# Fitting a minibinder to a stress-response A/B barrel protein

The binder covers a patch of helix and loop on a stress-response A/B barrel domain-containing protein from Aspergillaceae. Alanines, prolines, a valine and a leucine give this surface a nonpolar character, broken by histidines, a glutamine and a lysine. The 86-residue binder meets it with its third and fourth helices.

Target sequence: MPVYHVVLFRLKQGVTPAQLANWTKISQAMVGQIPGLRSLKTNPPLPISVPRAKGFDMGLVAILDKKEDVAVYAAHPAHLEVHKLREELCEDTLAYDLEFEE

Starting binder sequence: SKNLSKEQKKLLNKIQKMLDILDDEKKAKKYIKKSPGAPFLYAFYTAGKRMRKQGMSLKQIKKKLSDAAIIYMDFLMEIVEYLRNQ

Folding the sequences together gives this model.
């Protein structure tokens, strides 16, 4: 049963497009490095969503093969580097892990 | 710059012992499966195998991944505590 790892971010003031591009690049590079990480997508909200986004201005959806892969993903050295950068760029996060049947 | 607790040193030592046998895939996977921190060891194992495929020596891999474990130890221990309370 795959898990959808959903994260919303509020960026700190002064975060630049170059910082976001770099963060996106290293986040997407985790696919193929972390076992059980099927895919990862990250972007700002669509303009139509912004009035209801509660100030969250980046979103991430990662798909993991199974719930046991969440701990592997979280502890993986490639993710630890991404996590450090997230702490540097983000004021706040909101995260959910949702399990589905396919 | 950090003094590691006894539990933290134990986790680091397990990672390092797994990395010492990284090239023996069967033995490394057996070691990981028997260990209480198996998800963390497996994560570090896959990172180490990738670095090995890229041409890094075992000595270089052990230093780099040990340094990463030390730098991020507080975060790794937060995950351990959360899982133990489930």
């Amino acid at each position: 049963m795959p898990v959808y790892h959903v994260v919303l971010f509020r960026l700190k003031q002064g975060v630049t497009p170059a910082q976001l591009a770099n963060w996106t690049k290293i986040s997407q590079a985790m696919v193929g490095q972390i076992p059980g990480l099927r895919s990862l997508k990250t972007n700002p909200p669509l303009p139509i969503s912004v009035p209801r986004a509660k100030g969250f201005d980046m979103g991430l959806v990662a798909i993991l093969d199974k719930k046991e892969d969440v701990a592997v993903y979280a502890a993986h050295p490639a993710h630890l580097e991404v996590h450090k950068l997230r702490e540097e760029l983000c004021e706040d996060t909101l995260a959910y892990d949702l399990e589905f049947e396919e | 710059s950090k003094n590691l607790s006894k539990e933290q040193k134990k986790l680091l030592n397990k990672i390092q012992k797994m990395l010492d046998i990284l090239d023996d895939e069967k033995k490394a996977k057996k070691y990981i499966k028997k260990s209480p921190g198996a998800p963390f060891l497996y994560a570090f194992y896959t990172a180490g195998k990738r670095m090995r495929k890229q041409g890094m020596s075992l000595k270089q891999i052990k230093k780099k991944l040990s340094d990463a474990a030390i730098i991020y130890m507080d975060f790794l221990m937060e995950i351990v505590e959360y899982l133990r309370n489930q």

All structures and binding outcomes here are computed, and none is measured. Every substitution is made in the binder and judged against the working design, the best so far.

## The two contact helices

Design 1. Would you expect A to N at position 43, with Y to L at position 72, to destabilise the complex? Binder A43 touches target V72 and H76, with a backbone hydrogen bond to H76; binder Y72 lies against target L80 and K84.

Prediction: Yes, the complex is likely destabilised. No reliable binding arrangement emerges, and neither substitution can be blamed alone.

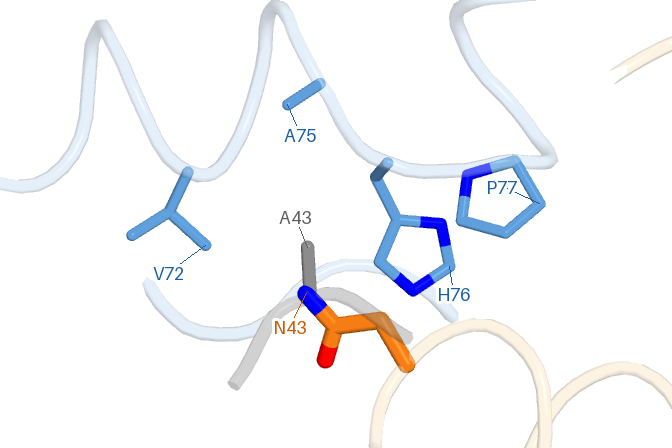
A to N at position 43 near target V72, A75, H76 and P77, with the old side chain gray, the new one orange and target residues blue. Only one of the repeated predictions is pictured each time, with dashes for its possible hydrogen bonds; the discussion ignores those that don't recur across predictions.

Design 2. Binder F44 touches target P77, and binder F75 meets target H79, L80 and H83. Evaluate F to M at position 44 with F to V at position 75: better binder, worse binder, or equivalent?

Prediction: A far worse binder, with no dependable placement. Losing both rings may leave too little nonpolar contact.

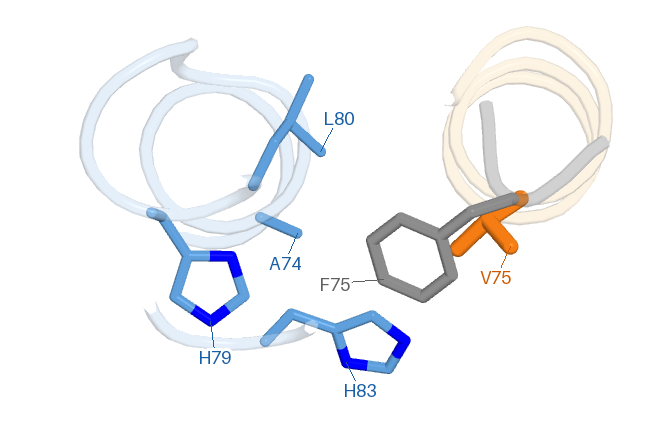
F to V at position 75, overlaid on the earlier design's pose, near target A74, H79, L80 and H83.

Design 3. Assume G to E at position 37 and A to S at position 47 are introduced. Binder G37 sits in a loop without lasting target contact, while binder A47 touches target P77. Is binding predicted to drop?

Prediction: No, it is predicted to rise sharply, and both substitutions enter the working design. S47 still touches target P77 and E37 finds no steady partner, so the contacts do not explain the gain.

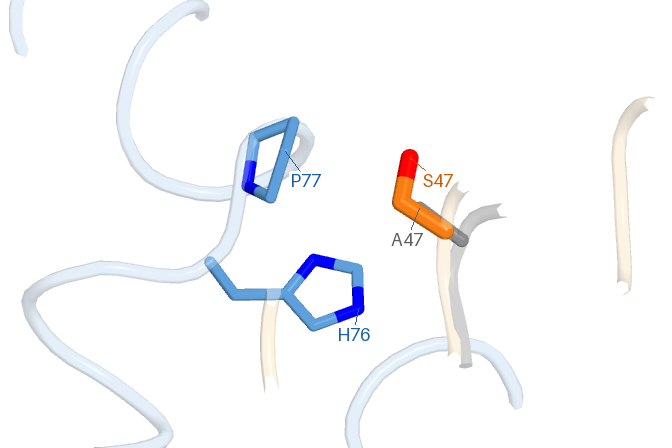
A to S at position 47, beside target H76 and P77.

Design 4. Binder R50 rests against target Q33, and binder Y72 against target L80 and K84. Does R to K at position 50, with Y to H at position 72, strengthen or weaken the complex?

Prediction: Neither, so the working design stays. K50 hydrogen-bonds to target Q33, and H72 keeps the tyrosine's partners, suggesting that a smaller ring can serve there.

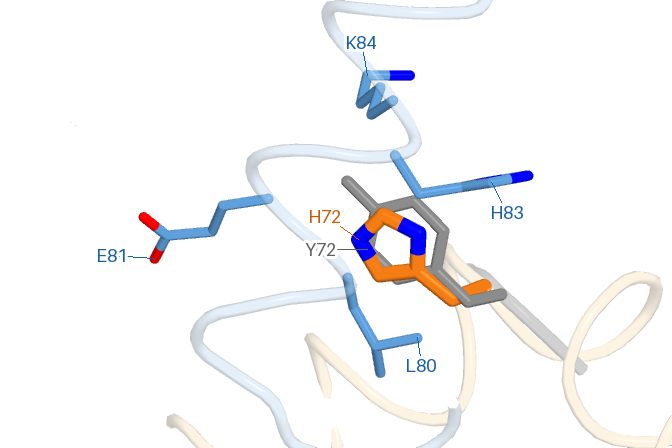
Y to H at position 72, near target L80, E81, H83 and K84.

## Around target H76 and P77

Design 5. Binder T46 touches target P35 and hydrogen-bonds to target H76. Would you expect T to Q at position 46 to destabilise the complex?

Prediction: Yes, it is likely much less stable. Q46 keeps both interactions, so contacts alone do not explain the loss. Its longer, more flexible side chain may be costlier to hold in place.

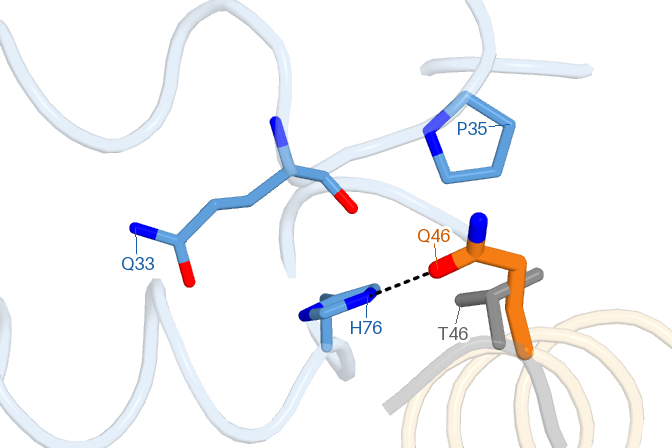
T to Q at position 46, near target Q33, P35 and H76.

Design 6. Binder P39 sits against target A71 and V72, while binder T46 spans target P35 and H76. Is the binder better, worse or equivalent with P to I at position 39 and T to F at position 46?

Prediction: Far worse, with no clear docking geometry. Phenylalanine cannot supply threonine's side-chain hydrogen bond, though losing the proline may also matter.

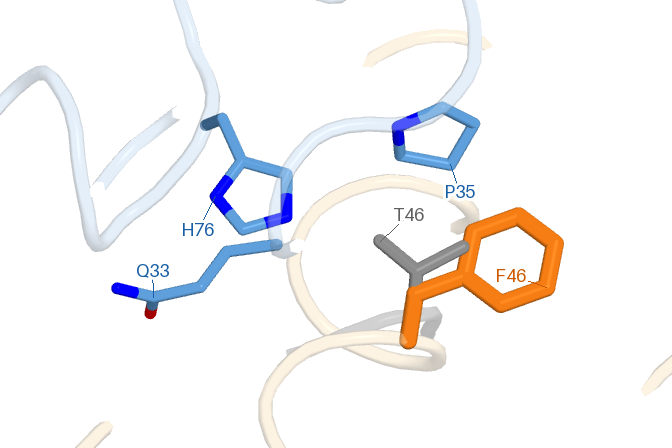
T to F at position 46, near target Q33, P35 and H76.

Design 7. Suppose A to G at position 43 accompanies F to A at position 44. Binder A43 nestles against target V72, A75 and H76, and binder F44 against target P77. Is binding predicted to drop?

Prediction: Yes, steeply, and the binder's placement becomes uncertain. Both substitutions remove nonpolar bulk, which may hollow out the interface.

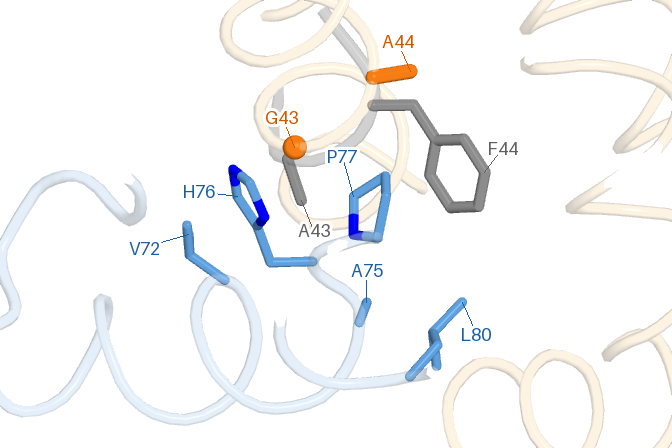
A to G at position 43 and F to A at position 44, near target V72, A75, H76, P77 and L80.

Design 8. Does A to G at position 43 alone, removing the methyl group that meets target V72, A75 and H76, strengthen or weaken the complex?

Prediction: It greatly weakens the modelled complex. The backbone hydrogen bond to target H76 survives, but the packing disappears. Alanine probably fills a small hollow, and glycine may also loosen the helix.

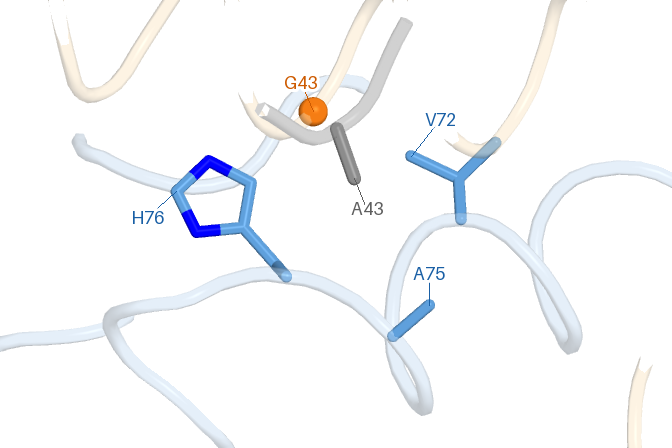
A to G at position 43, facing target V72, A75 and H76.

Design 9. Would you expect A to T at position 43, with S to N at position 47, to destabilise the complex? The alanine contacts target V72, A75 and H76, and the serine target P77.

Prediction: Yes, likely severely. No convincing bound arrangement appears, perhaps because larger side chains crowd this close approach.

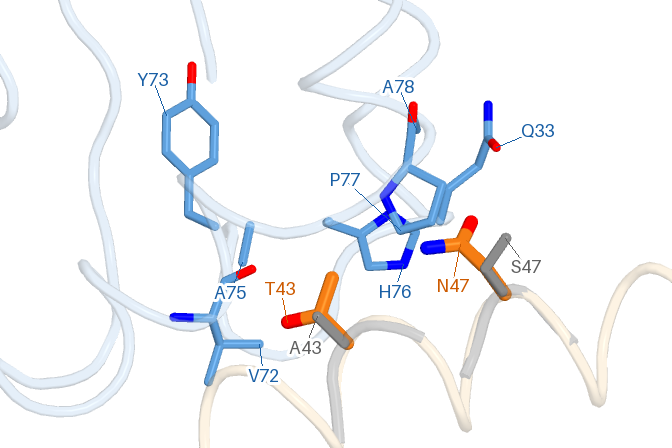
A to T at position 43 and S to N at position 47, overlaid on the earlier design's pose, near target V72, A75, H76 and P77.

Design 10. Evaluate T to I at position 46, where threonine touches target P35 and hydrogen-bonds to target H76: better binder, worse binder, or equivalent?

Prediction: A far worse binder that cannot be placed reliably. Isoleucine keeps the branching but is larger and lacks the hydroxyl. Together with design 5, this suggests that the site needs both compactness and hydrogen bonding.

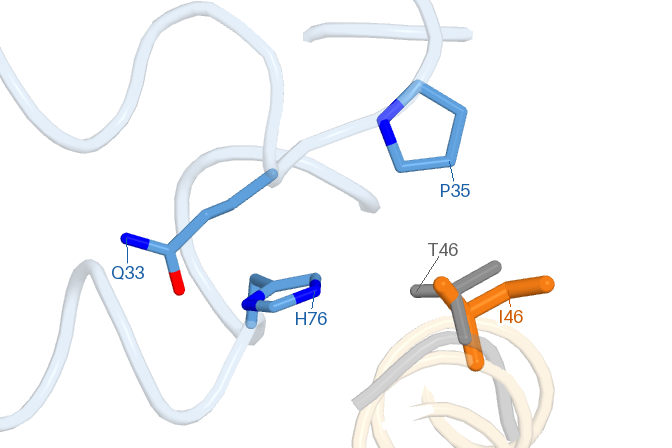
T to I at position 46, near target Q33, P35 and H76.

Design 11. Binder R50 meets target Q33, and binder L65 meets target P77. With R to K at position 50 and L to M at position 65, is binding predicted to drop?

Prediction: Yes, by a wide margin. K50 hydrogen-bonds to target Q33 and M65 still reaches target P77, so the contacts offer no clear cause. Lysine's tolerance in design 4 casts suspicion on methionine, but neither is tested alone.

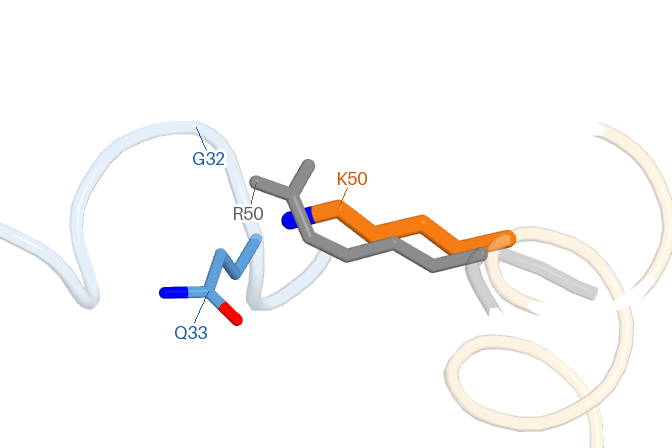
R to K at position 50, beside target G32 and Q33.

Design 12. Binder F44 and L65 both lean on target P77. Does F to I at position 44, with L to M at position 65, strengthen or weaken the complex?

Prediction: It weakens it greatly, leaving no trustworthy model of the interface. Reshaping both side chains may spoil the fit around the proline ring.

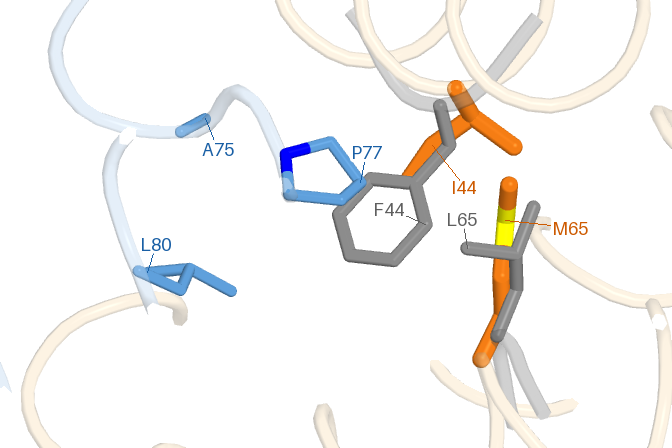
F to I at position 44 and L to M at position 65, near target A75, P77 and L80.

## The edge at target K84

Design 13. Binder I71 has no consistent target contact, while binder Y72 touches target L80 and K84. Would you expect I to E at position 71, with Y to H at position 72, to destabilise the complex?

Prediction: No, the complex is likely stabilised, and both substitutions are carried forward. E71 lies against target K84 and forms a salt bridge with it, while H72 keeps the tyrosine's contacts. The charge pair is a plausible cause, although its effect is not isolated.

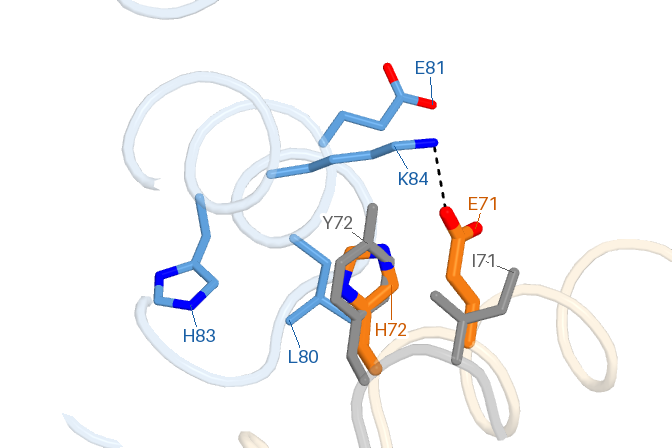
I to E at position 71 and Y to H at position 72, near target L80, E81, H83 and K84.

## Target A75 and its surroundings

Design 14. Binder F40 touches target A75. Evaluate F to I at position 40: better binder, worse binder, or equivalent?

Prediction: A better binder, so I40 joins the working design. It still touches target A75, while binder F44 gains target L80 and binder F75 gains target A74. The smaller side chain may let both helices settle closer.

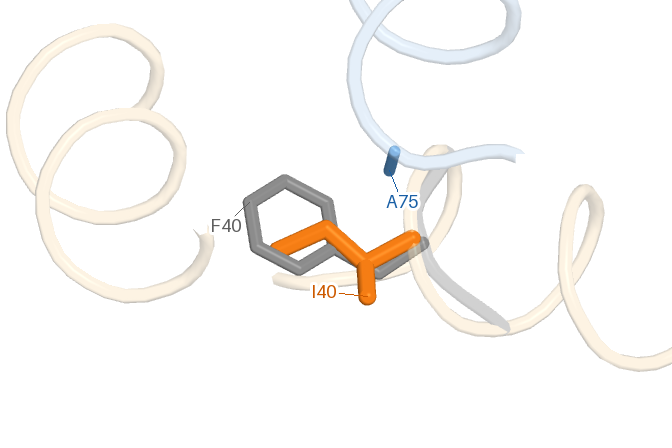
F to I at position 40, facing target A75.

Design 15. Assume I to L at position 40 is introduced, at that same contact with target A75. Is binding predicted to drop?

Prediction: No, it is predicted to stay about level, and I40 is retained. Leucine also reaches target A75, though binder P39 loses target V72. Either branching pattern seems acceptable at this size.

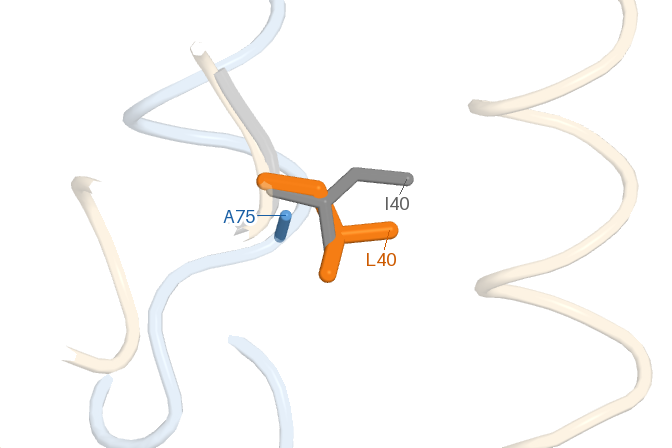
I to L at position 40, facing target A75.

Design 16. Binder P39 contacts target A71 and V72, and binder F44 covers target P77 and L80. Does P to W at position 39, with F to T at position 44, strengthen or weaken the complex?

Prediction: It weakens it sharply. W39 meets target A71 and A75, T44 only grazes target P77, and binder A43 loses target A75. Poorer packing probably outweighs a new hydrogen bond from binder H72 to the backbone of target L80.

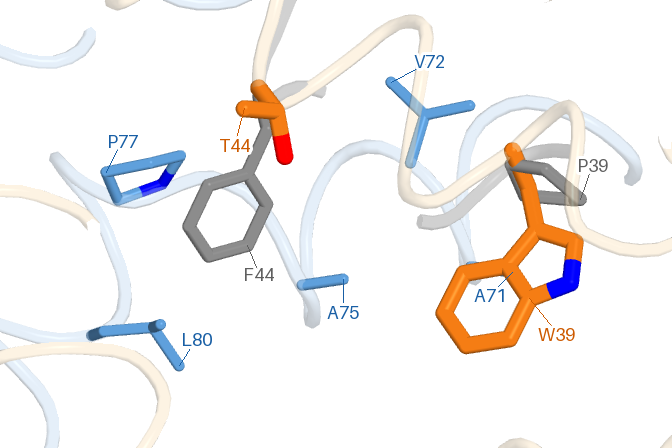
P to W at position 39 and F to T at position 44, near target A71, V72, A75, P77 and L80.

Design 17. Binder A43 fits against target V72, A75 and H76, and binder S47 against target P77. Would you expect A to M at position 43, with S to W at position 47, to destabilise the complex?

Prediction: Yes, the expected loss is large, and no well-defined complex emerges. The added bulk may hold the third helix away from the target.

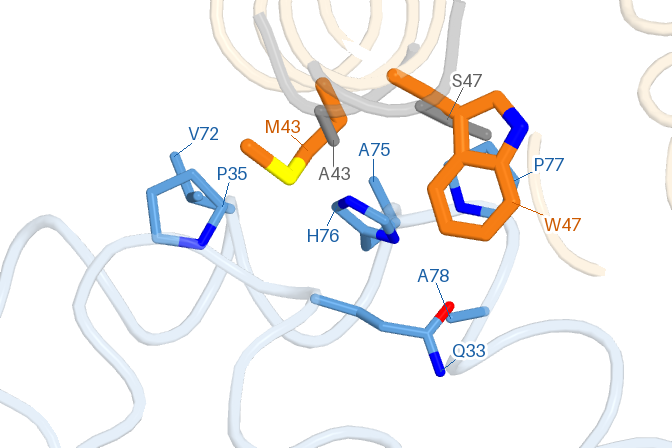
A to M at position 43 and S to W at position 47, near target P35, V72, A75, H76 and P77.

## The whole interface

Design 14 is the best overall and is predicted to bind far better than the start. It carries the substituted residues E37, I40, S47, E71 and H72.

Final binder sequence: SKNLSKEQKKLLNKIQKMLDILDDEKKAKKYIKKSPEAPILYAFYTSGKRMRKQGMSLKQIKKKLSDAAIEHMDFLMEIVEYLRNQ

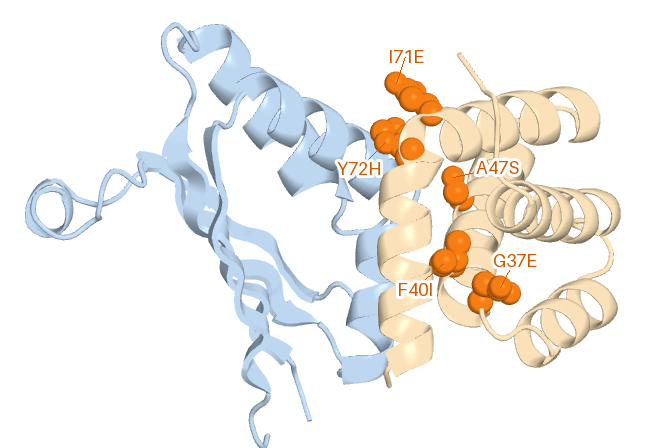
The final complex, with the target pale blue, the binder pale orange and side chains that differ from the start as orange spheres.

The predictions favor small binder residues around target H76: alanine at 43 for close packing and threonine at 46 for a compact hydrogen bond. Serine at 47 is favored together with glutamate at 37.

Around this centre they favor nonpolar cover, with isoleucine or leucine at 40 against target A75. Binder P39, F44, L65 and F75 appear worth keeping, although they are only changed in pairs. Binder Y42, L76 and I79 also line the interface but are untested. At the edge, the predictions favor glutamate at 71 facing target K84, paired with histidine at 72.

They argue against glycine at 43, added bulk at 43 and 47, longer or nonpolar side chains at 46, phenylalanine at 40, and combinations that remove the rings at 44 or 75 or put methionine at 65.